The target is 2-amino-4-hydroxy-6-hydroxymethyldihydropteridine pyrophosphokinase from Prevotellaceae, an enzyme of folate biosynthesis. The binder is a nanobody, numbered sequentially along the chain shown rather than by an antibody scheme.

Target: MSKKRQLILALGTNHHRQENMRLAQAHLHDLLRDIEFSSSALTAAIGEFPGTYLNCVGRATTSLMLCELQTKFKAIEASCGDSREKREAGCIEMDIDILKYGEERLHEADWDRAYIQRLLIELYSR

Starting binder: QVQLVESGGGLVQAEGSLRLSCLVSGDVPVTLEMGWYRQAPGKQREFVARIYLNGSTGYADSVRGRFTISKDNSKKTLYLQMGSLQPEDTAVYYCRLDGFRQYWGQGTQVTVSS

Modelled complex:
Amino acid sequence: MSKKRQLILALGTNHHRQENMRLAQAHLHDLLRDIEFSSSALTAAIGEFPGTYLNCVGRATTSLMLCELQTKFKAIEASCGDSREKREAGCIEMDIDILKYGEERLHEADWDRAYIQRLLIELYSR
Amino acid sequence: QVQLVESGGGLVQAEGSLRLSCLVSGDVPVTLEMGWYRQAPGKQREFVARIYLNGSTGYADSVRGRFTISKDNSKKTLYLQMGSLQPEDTAVYYCRLDGFRQYWGQGTQVTVSS
Repeated sequence: MSKKRQLILALGTNHHRQENMRLAQAHLHDLLRDIEFSSSALTAAIGEFPGTYLNCVGRATTSLMLCELQTKFKAIEASCGDSREKREAGCIEMDIDILKYGEERLHEADWDRAYIQRLLIELYSR
Repeated sequence: QVQLVESGGGLVQAEGSLRLSCLVSGDVPVTLEMGWYRQAPGKQREFVARIYLNGSTGYADSVRGRFTISKDNSKKTLYLQMGSLQPEDTAVYYCRLDGFRQYWGQGTQVTVSS
């Protein structure tokens, strides 16, 4: 049996926000049966494009290897309409980042963002 | 500055019990979970037990039913009650605080003789 590891995810979208968040969460629930999500929260866009991002965080356990997760998450992003061309134009249909995999911290800068911290406190307080 | 200090380790006979304590000192950061890990000689550090911010708990299969994690927020202390101890429980036990920053204690030795 493969070892189960702790997983923390961050999801963000600035285009078709509610629909893409719903779709991504459904796909992630199918992949990670024990996943729990925070509420979704709006943040201001970073950079020059107008608009707002819808964000949430999630936690789960997994026996999948990190590379397998990354491959599957890219497929979920694509199913929401993500593409390199759209990202270059500032359109983020869905972005799924791994913040923690087992004992490993990823995307270290995100751990300092106030909205990430608030959503994680919410999730872990339930 | 945050420090984690474990205590309560020692030598105990098989089937015995110990209670480990971990005092969190300094300005206590926001904590998402706390836990206990252990490392036996020649082995990798392994998860033992965790307690989340909301009080829910999780255990490694090897200790489920024998060990109980708890915390006392007023005393800033994490506990591990270890019962039905066996020689394979012999290890250095580490306290961990996992939040926006991660902290480890220096460990306390538990030795279970047959």

The starting design laid all three of its CDR loops on the target. In CDR1, Val30 and Leu32 rested on a greasy helical stretch of the target, Ile121, Leu120 and Tyr124. In CDR2, Tyr52 hydrogen-bonded to the target's Gln6 and touched Tyr124, Leu53 lay against Tyr124 and Ser125, and Asn54 bonded to the backbone at Tyr124 and Arg126. CDR3 met a charged patch: Arg96 and Asp98 formed salt bridges with Glu103, Lys100 and Arg105, while Phe100 reached Gln117 and Ile121. Framework Tyr37 also hydrogen-bonded to Glu103.

Structures and outcomes here are all computed, not measured: each change in binding is read from how a structure prediction model scored that variant's interface.

## Variant 1: L32D and R50S

Replacing Leu32 in CDR1 with Asp and Arg50 in CDR2 with Ser was predicted to weaken binding strongly, so the baseline stayed as it was. Leu32 had lain against the target's Leu120 and Tyr124, and Arg50 against Gln6. The variant's placement was too uncertain to read new contacts. Putting a charged side chain on a greasy surface is a likely part of the problem.

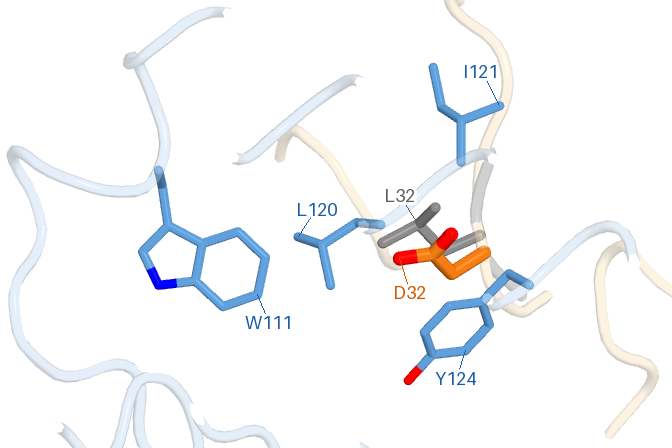
L32D laid onto the earlier design's pose, near target residues Trp111, Leu120, Ile121 and Tyr124, with the old side chain gray, the new one orange and the target blue. These views use one predicted model apiece and draw its polar contacts as dashes; the text follows the consensus of the predictions, so the two can differ.

## Variant 2: R50Y and Y52K

These two CDR2 replacements were predicted to weaken binding, and the baseline was kept. Arg50 had touched Gln6 of the target; Tyr52 had hydrogen-bonded to that same Gln6 and packed against Tyr124. No reliable pose emerged for the pair. Lys52 lacks an aromatic ring to set against Tyr124, which may have contributed.

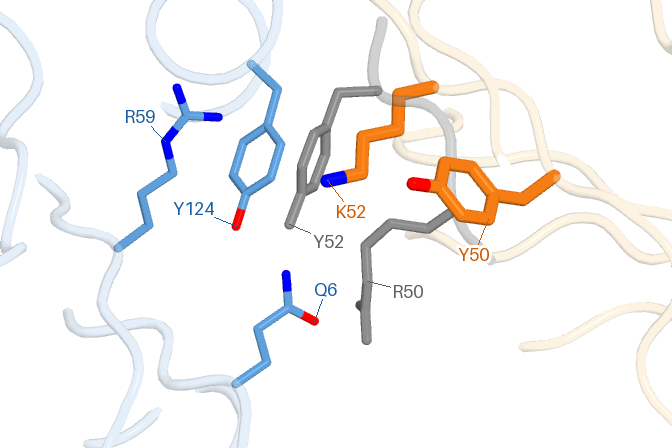
R50Y and Y52K with target residues Gln6, Arg59 and Tyr124.

## Variant 3: Y52N and G99P

With Asn at position 52 in CDR2 and Pro at 99 in CDR3, binding was predicted to weaken, leaving the baseline unchanged. Tyr52 had served both Gln6 and Tyr124 on the target, while the backbone of Gly99 had hydrogen-bonded to Arg105. The new arrangement could not be placed with confidence. Proline's rigid ring may have disturbed the backbone at 99, though the pair does not separate the two effects.

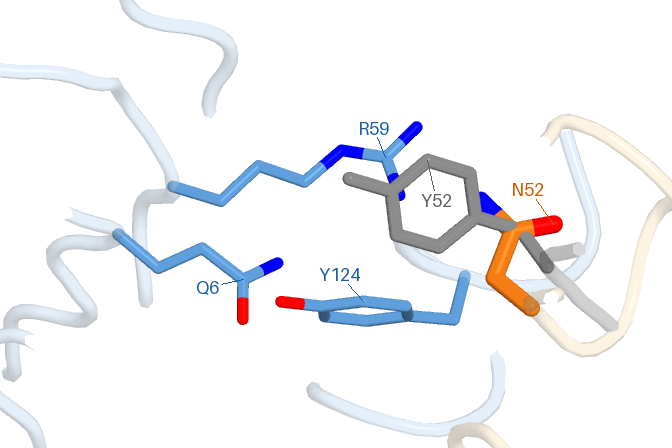
Y52N with target residues Gln6, Arg59 and Tyr124.

## Variant 4: Y52F and N54Y

This CDR2 pair was predicted to weaken binding, so the baseline carried on. Phe52 keeps the ring but lacks the hydroxyl of Tyr52, which had bonded to Gln6. Asn54 had used its side chain to hydrogen-bond to the backbone of the target's Arg126, and its own backbone to bond with that of Tyr124. The model gave no trustworthy pose. The bulk of Tyr54 in place of a small amide is one plausible cause.

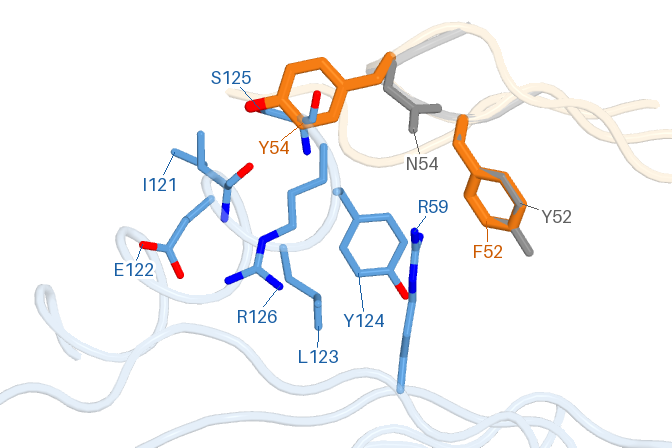
N54Y and Y52F laid onto the earlier design's pose, with target residues Arg59, Ile121, Glu122, Leu123, Tyr124, Ser125 and Arg126.

## Variant 5: L32V and Y52D

Binding was predicted to weaken greatly when Val replaced Leu32 in CDR1 and Asp replaced Tyr52 in CDR2; the baseline held. Both original side chains had packed against the target's Tyr124, with Leu32 also on Leu120 and Tyr52 also bonded to Gln6. The replacements' contacts could not be read dependably. Val is greasy but smaller than Leu, and Asp has no ring, so both probably offered less surface to Tyr124.

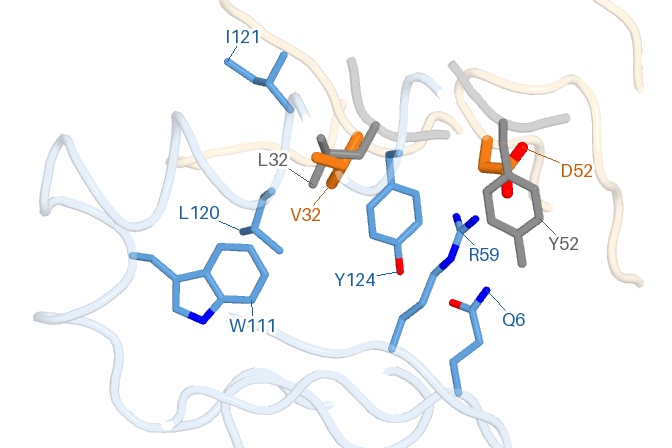
L32V and Y52D with target residues Gln6, Arg59, Trp111, Leu120, Ile121 and Tyr124.

## Variant 6: E33D and L53F

The replacements of Glu33 in CDR1 and Leu53 in CDR2 were predicted to weaken binding, and the baseline remained. Glu33 had made no steady contact with the target, whereas Leu53 had rested on Tyr124 and Ser125. The resulting pose was not dependable. Phe is larger than Leu and may have fitted poorly there, but the role of E33D is unresolved.

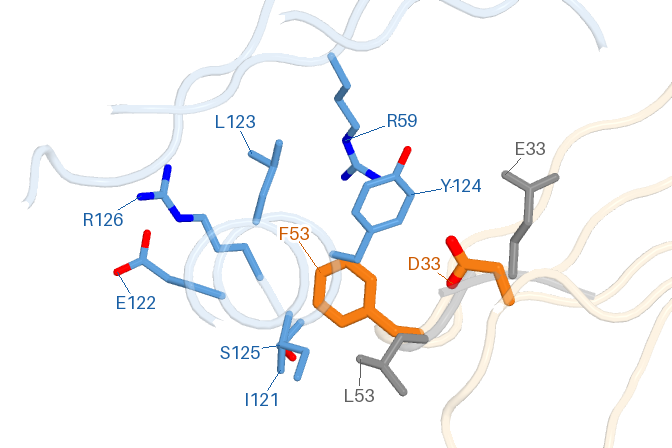
L53F and E33D laid onto the earlier design's pose, with target residues Arg59, Ile121, Glu122, Leu123, Tyr124, Ser125 and Arg126.

## Variant 7: G99S and Q102I

These CDR3 replacements were predicted to strengthen binding, and the variant became the new baseline. Both local contacts survived: the backbone of residue 99 still hydrogen-bonded to the target's Arg105, and residue 102 still packed against it. The binder shifted, however. Leu32 gained contact with Trp111, Val30 moved from Ile121 to Tyr124, Arg50 left Gln6, and Tyr52 packed on Gln6 instead of hydrogen-bonding to it. Greasy Ile102 may suit the contact better than polar Gln, though the pair does not isolate its effect.

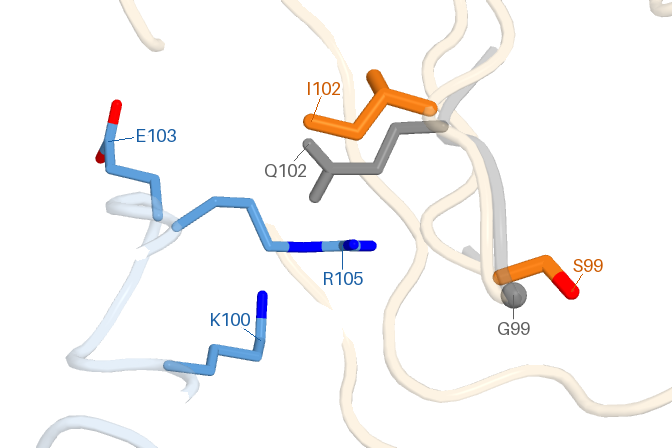
G99S and Q102I with target residues Lys100, Glu103 and Arg105.

## Variant 8: P29N and L53I

Replacing Pro29 in CDR1 and Leu53 in CDR2 was predicted to strengthen binding, and the baseline moved to this design. Pro29 had only grazed the target's Ile121, and Asn29 made no steady contact. Ile53 kept the packing on Tyr124. The pose shifted again: Val30 returned to Ile121 and Leu32 exchanged Trp111 for Leu120, while Tyr52 stopped packing on Gln6 and Arg50 came near the like-charged Lys100. The edited residues' own contacts do not explain the gain.

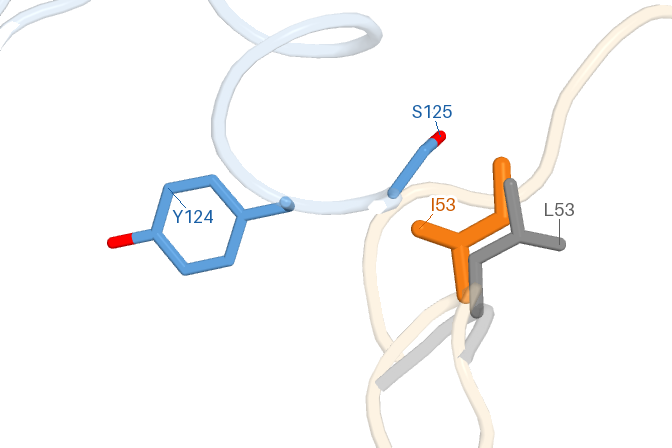
L53I with the old binder laid onto the new pose, beside target residues Tyr124 and Ser125.

## Variant 9: N29F and I102G

With Phe at 29 in CDR1 and Gly at 102 in CDR3, binding was predicted to weaken strongly, and the baseline was retained. Asn29 had no steady partner on the target, but Ile102 had packed against Arg105. The model could not place the variant convincingly. Glycine has no side chain to cover Arg105, a likely contributor, while the effect of Phe29 is unknown.

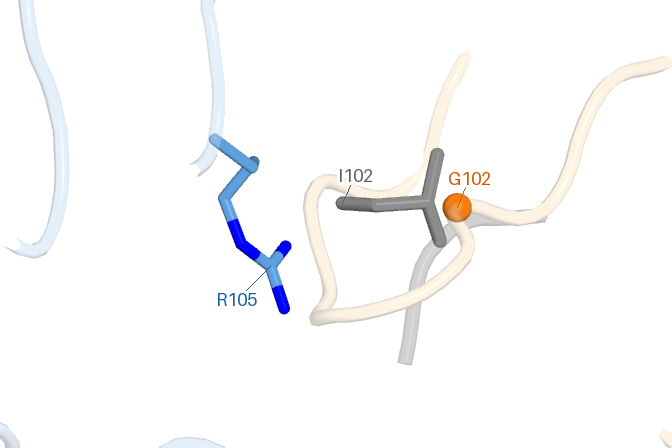
I102G laid onto the earlier design's pose, with target residue Arg105.

## Variant 10: R50K and R101L

This pairing of a CDR2 and a CDR3 replacement was predicted to weaken binding by a wide margin, so the baseline did not change. Arg50 had formed a salt bridge with the target's Glu103 while sitting near Lys100, and Arg101 had formed one with Asp112. No new contacts could be assigned. Lys50 keeps the positive charge, so charge alone does not explain the loss at that position, and the contacts do not show which replacement mattered more.

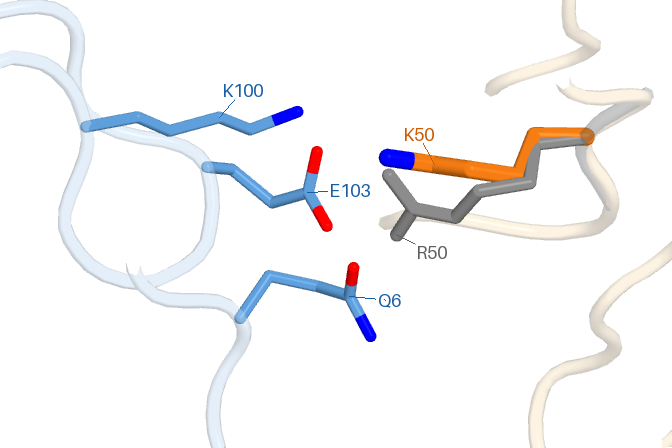
R50K laid onto the earlier design's pose, with target residues Gln6, Lys100 and Glu103.

## Variant 11: Y52I and F100Q

Ile at 52 in CDR2 together with Gln at 100 in CDR3 was predicted to weaken binding severely; the baseline stood. Phe100 had packed on the target's Gln117, Leu120 and Ile121, with its backbone hydrogen-bonded to Arg105. Tyr52 had held Gln6 and Tyr124. The variant's pose was left unsettled. A polar Gln is a poor substitute for an aromatic ring against Leu120 and Ile121, which probably accounts for some of the loss.

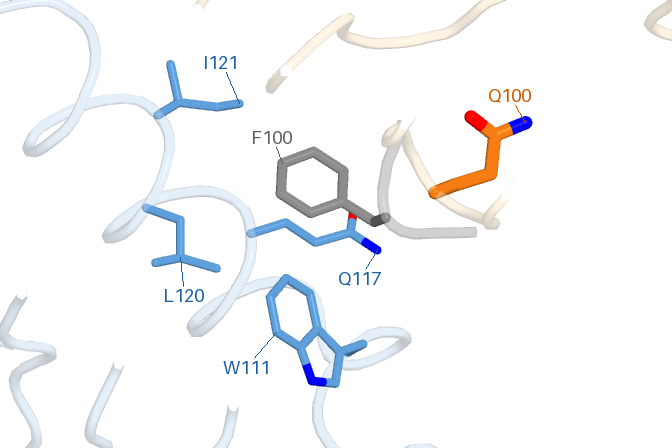
F100Q laid onto the earlier design's pose, with target residues Trp111, Gln117, Leu120 and Ile121.

## Variant 12: Y52W and R101S

Trp at 52 in CDR2 and Ser at 101 in CDR3 were together predicted to strengthen binding, and this variant became the baseline. Trp52 kept the packing on the target's Tyr124 but gave up the hydrogen bond to Gln6. Ser101 lost the salt bridge with Asp112 and made no steady contact. Elsewhere, Phe100 gained Trp111, while Glu33 came close to like-charged Glu103. Trp's larger aromatic surface may have outweighed the lost polar contacts.

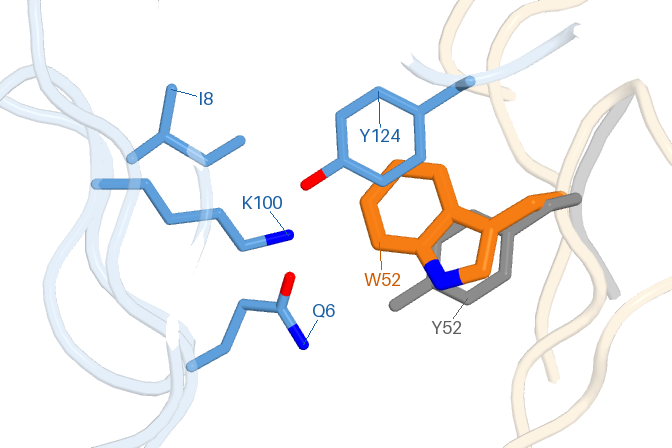
Y52W with target residues Gln6, Ile8, Lys100 and Tyr124.

## Variant 13: L32H and F100Y

Replacing Leu32 in CDR1 with His and Phe100 in CDR3 with Tyr was predicted to weaken binding heavily, and the baseline was unchanged. Leu32 had packed on the target's Leu120 and Tyr124; Phe100 had covered Trp111, Gln117, Leu120 and Ile121. The pose was too doubtful to interpret. Both replacements bring polar groups to a mostly greasy surface, a likely cost even though Tyr100 keeps its ring.

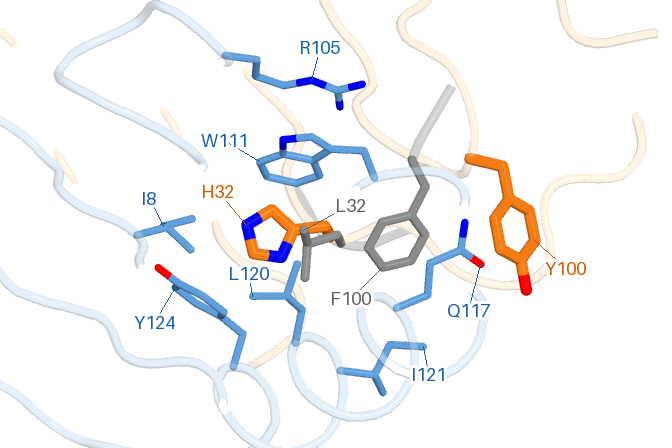
F100Y and L32H laid onto the earlier design's pose, with target residues Ile8, Arg105, Trp111, Gln117, Leu120, Ile121 and Tyr124.

## Variant 14: W52I and N54T

This pair in CDR2 was predicted to weaken binding strongly, so the baseline persisted. Trp52 had packed on the target's Tyr124. Asn54 had hydrogen-bonded through its side chain to the backbone of Tyr124 and Arg126, paired backbone to backbone with Tyr124, and touched Ser125. The replacements yielded no firm pose. Thr lacks the amide of Asn and may not reproduce its hydrogen bonds.

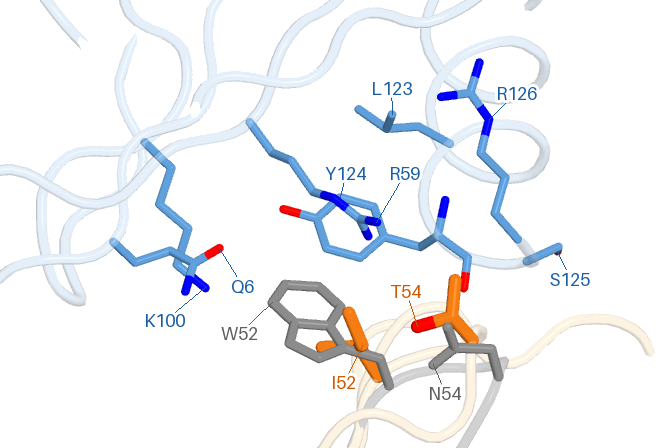
N54T and W52I laid onto the earlier design's pose, with target residues Gln6, Arg59, Lys100, Leu123, Tyr124, Ser125 and Arg126.

## Variant 15: W52R and I53L

Arg at 52 and Leu at 53, both in CDR2, were predicted to weaken binding greatly, and the baseline stayed put. Here the new contacts were readable. Arg52 still touched the target's Tyr124 and gained a hydrogen bond to Gln6, but sat near like-charged Arg59. Leu53 kept Tyr124 but lost Ser125, and neighboring Asn54 lost its side-chain bond to the backbone of Tyr124. Repulsion between the two arginines is a plausible part of the cost.

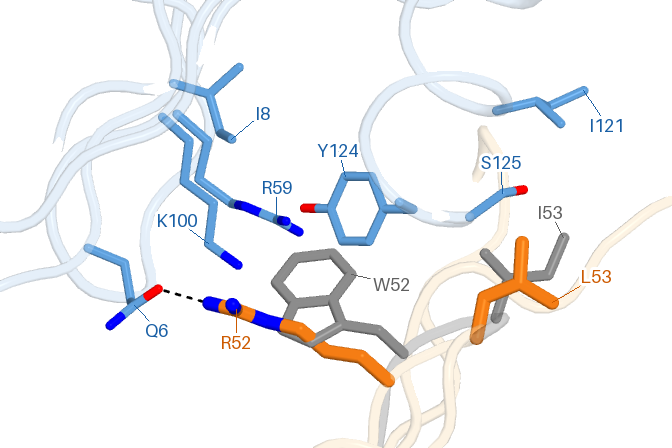
W52R and I53L with target residues Gln6, Ile8, Arg59, Lys100, Ile121, Tyr124 and Ser125.

## Variant 16: W52I and R96Q

Ile at 52 in CDR2 with Gln at 96 in CDR3 was predicted to weaken binding strongly, leaving the baseline in place. Ile52 still packed on the target's Tyr124, though without an aromatic ring. Gln96 made no steady contact, where Arg96 had sat near like-charged Lys100 and Arg105. Phe100 also lost Trp111. Removing like charges would ordinarily be expected to help, so the contacts only partly explain the size of this loss.

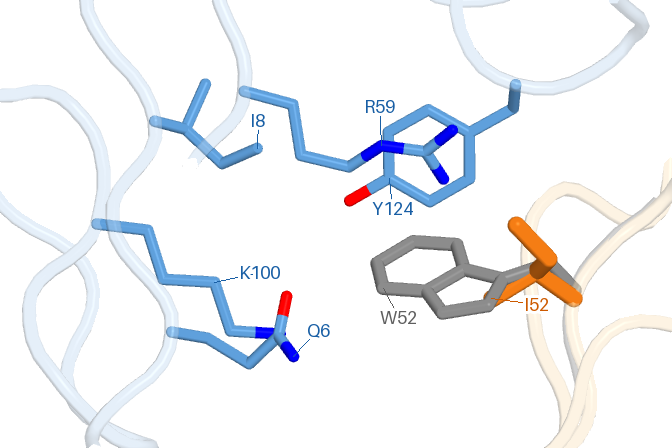
W52I with target residues Gln6, Ile8, Arg59, Lys100 and Tyr124.

## Variant 17: L32S and E33D

These neighboring CDR1 replacements were predicted to weaken binding strongly, and the baseline was not replaced. Leu32 had packed on the target's Leu120 and Tyr124. Glu33 had formed a salt bridge with Lys100 despite lying near Glu103. The variant could not be positioned reliably. Small, polar Ser32 would cover less of the greasy surface, a probable contributor; Asp33 keeps the charge on a shorter side chain.

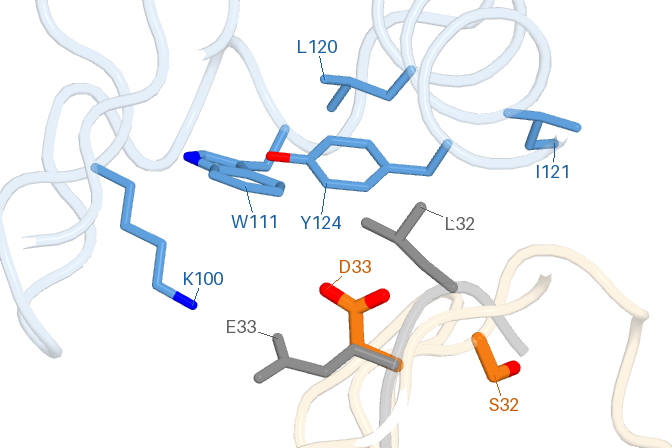
E33D and L32S laid onto the earlier design's pose, with target residues Lys100, Trp111, Leu120, Ile121 and Tyr124.

## The final design

The best design overall was the one from variant 12, carrying P29N, Y52W, L53I, G99S, R101S and Q102I. It was predicted to bind far more strongly than the starting design, through a confidently modelled interface.

Final binder: QVQLVESGGGLVQAEGSLRLSCLVSGDVNVTLEMGWYRQAPGKQREFVARIWINGSTGYADSVRGRFTISKDNSKKTLYLQMGSLQPEDTAVYYCRLDSFSIYWGQGTQVTVSS

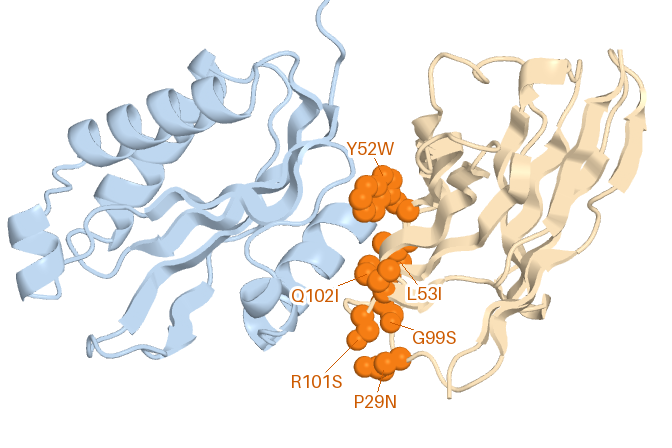
The whole final complex, with the target pale blue, the binder pale orange and the side chains that differ from the start shown as orange spheres.

## What this target wants from a binder

The predictions favor a greasy core over the helix containing Leu120, Ile121 and Tyr124. Leu at 32 is the clearest preference: Asp, Val, His and Ser all fared much worse, though always alongside another replacement. Phe at 100 fits the same pattern, with Gln and Tyr both losing in pairs.

At 52, a large aromatic facing Tyr124 looks best. Trp came with the last gain, while Lys, Asn, Asp, Ile and Arg all appeared in weaker variants. Phe did too, but alongside N54Y, so its own merit is open. At 53, Ile is favored, and Phe may be too bulky.

Asn54 is worth keeping for its hydrogen bonds to the target's backbone; Tyr and Thr both lost, each beside a change at 52. Arg50 is also best kept, since Ser, Tyr and even Lys appeared in losing pairs. In CDR3, Asp98 was never varied and held its salt bridge with Arg105, so it is a sensible residue to leave alone. Ile102 suits the contact with Arg105, and Gly there is best avoided. Ser is accepted at 99, while Pro is doubtful.

Less is settled elsewhere. Glu33 and Arg96 are safest unchanged, although their replacements were never tested alone. The salt bridge from Arg101 to Asp112 appears dispensable, at least when Trp occupies 52. Above all, the predictions advise against placing polar or charged groups on the greasy helix, or another positive charge near Arg59.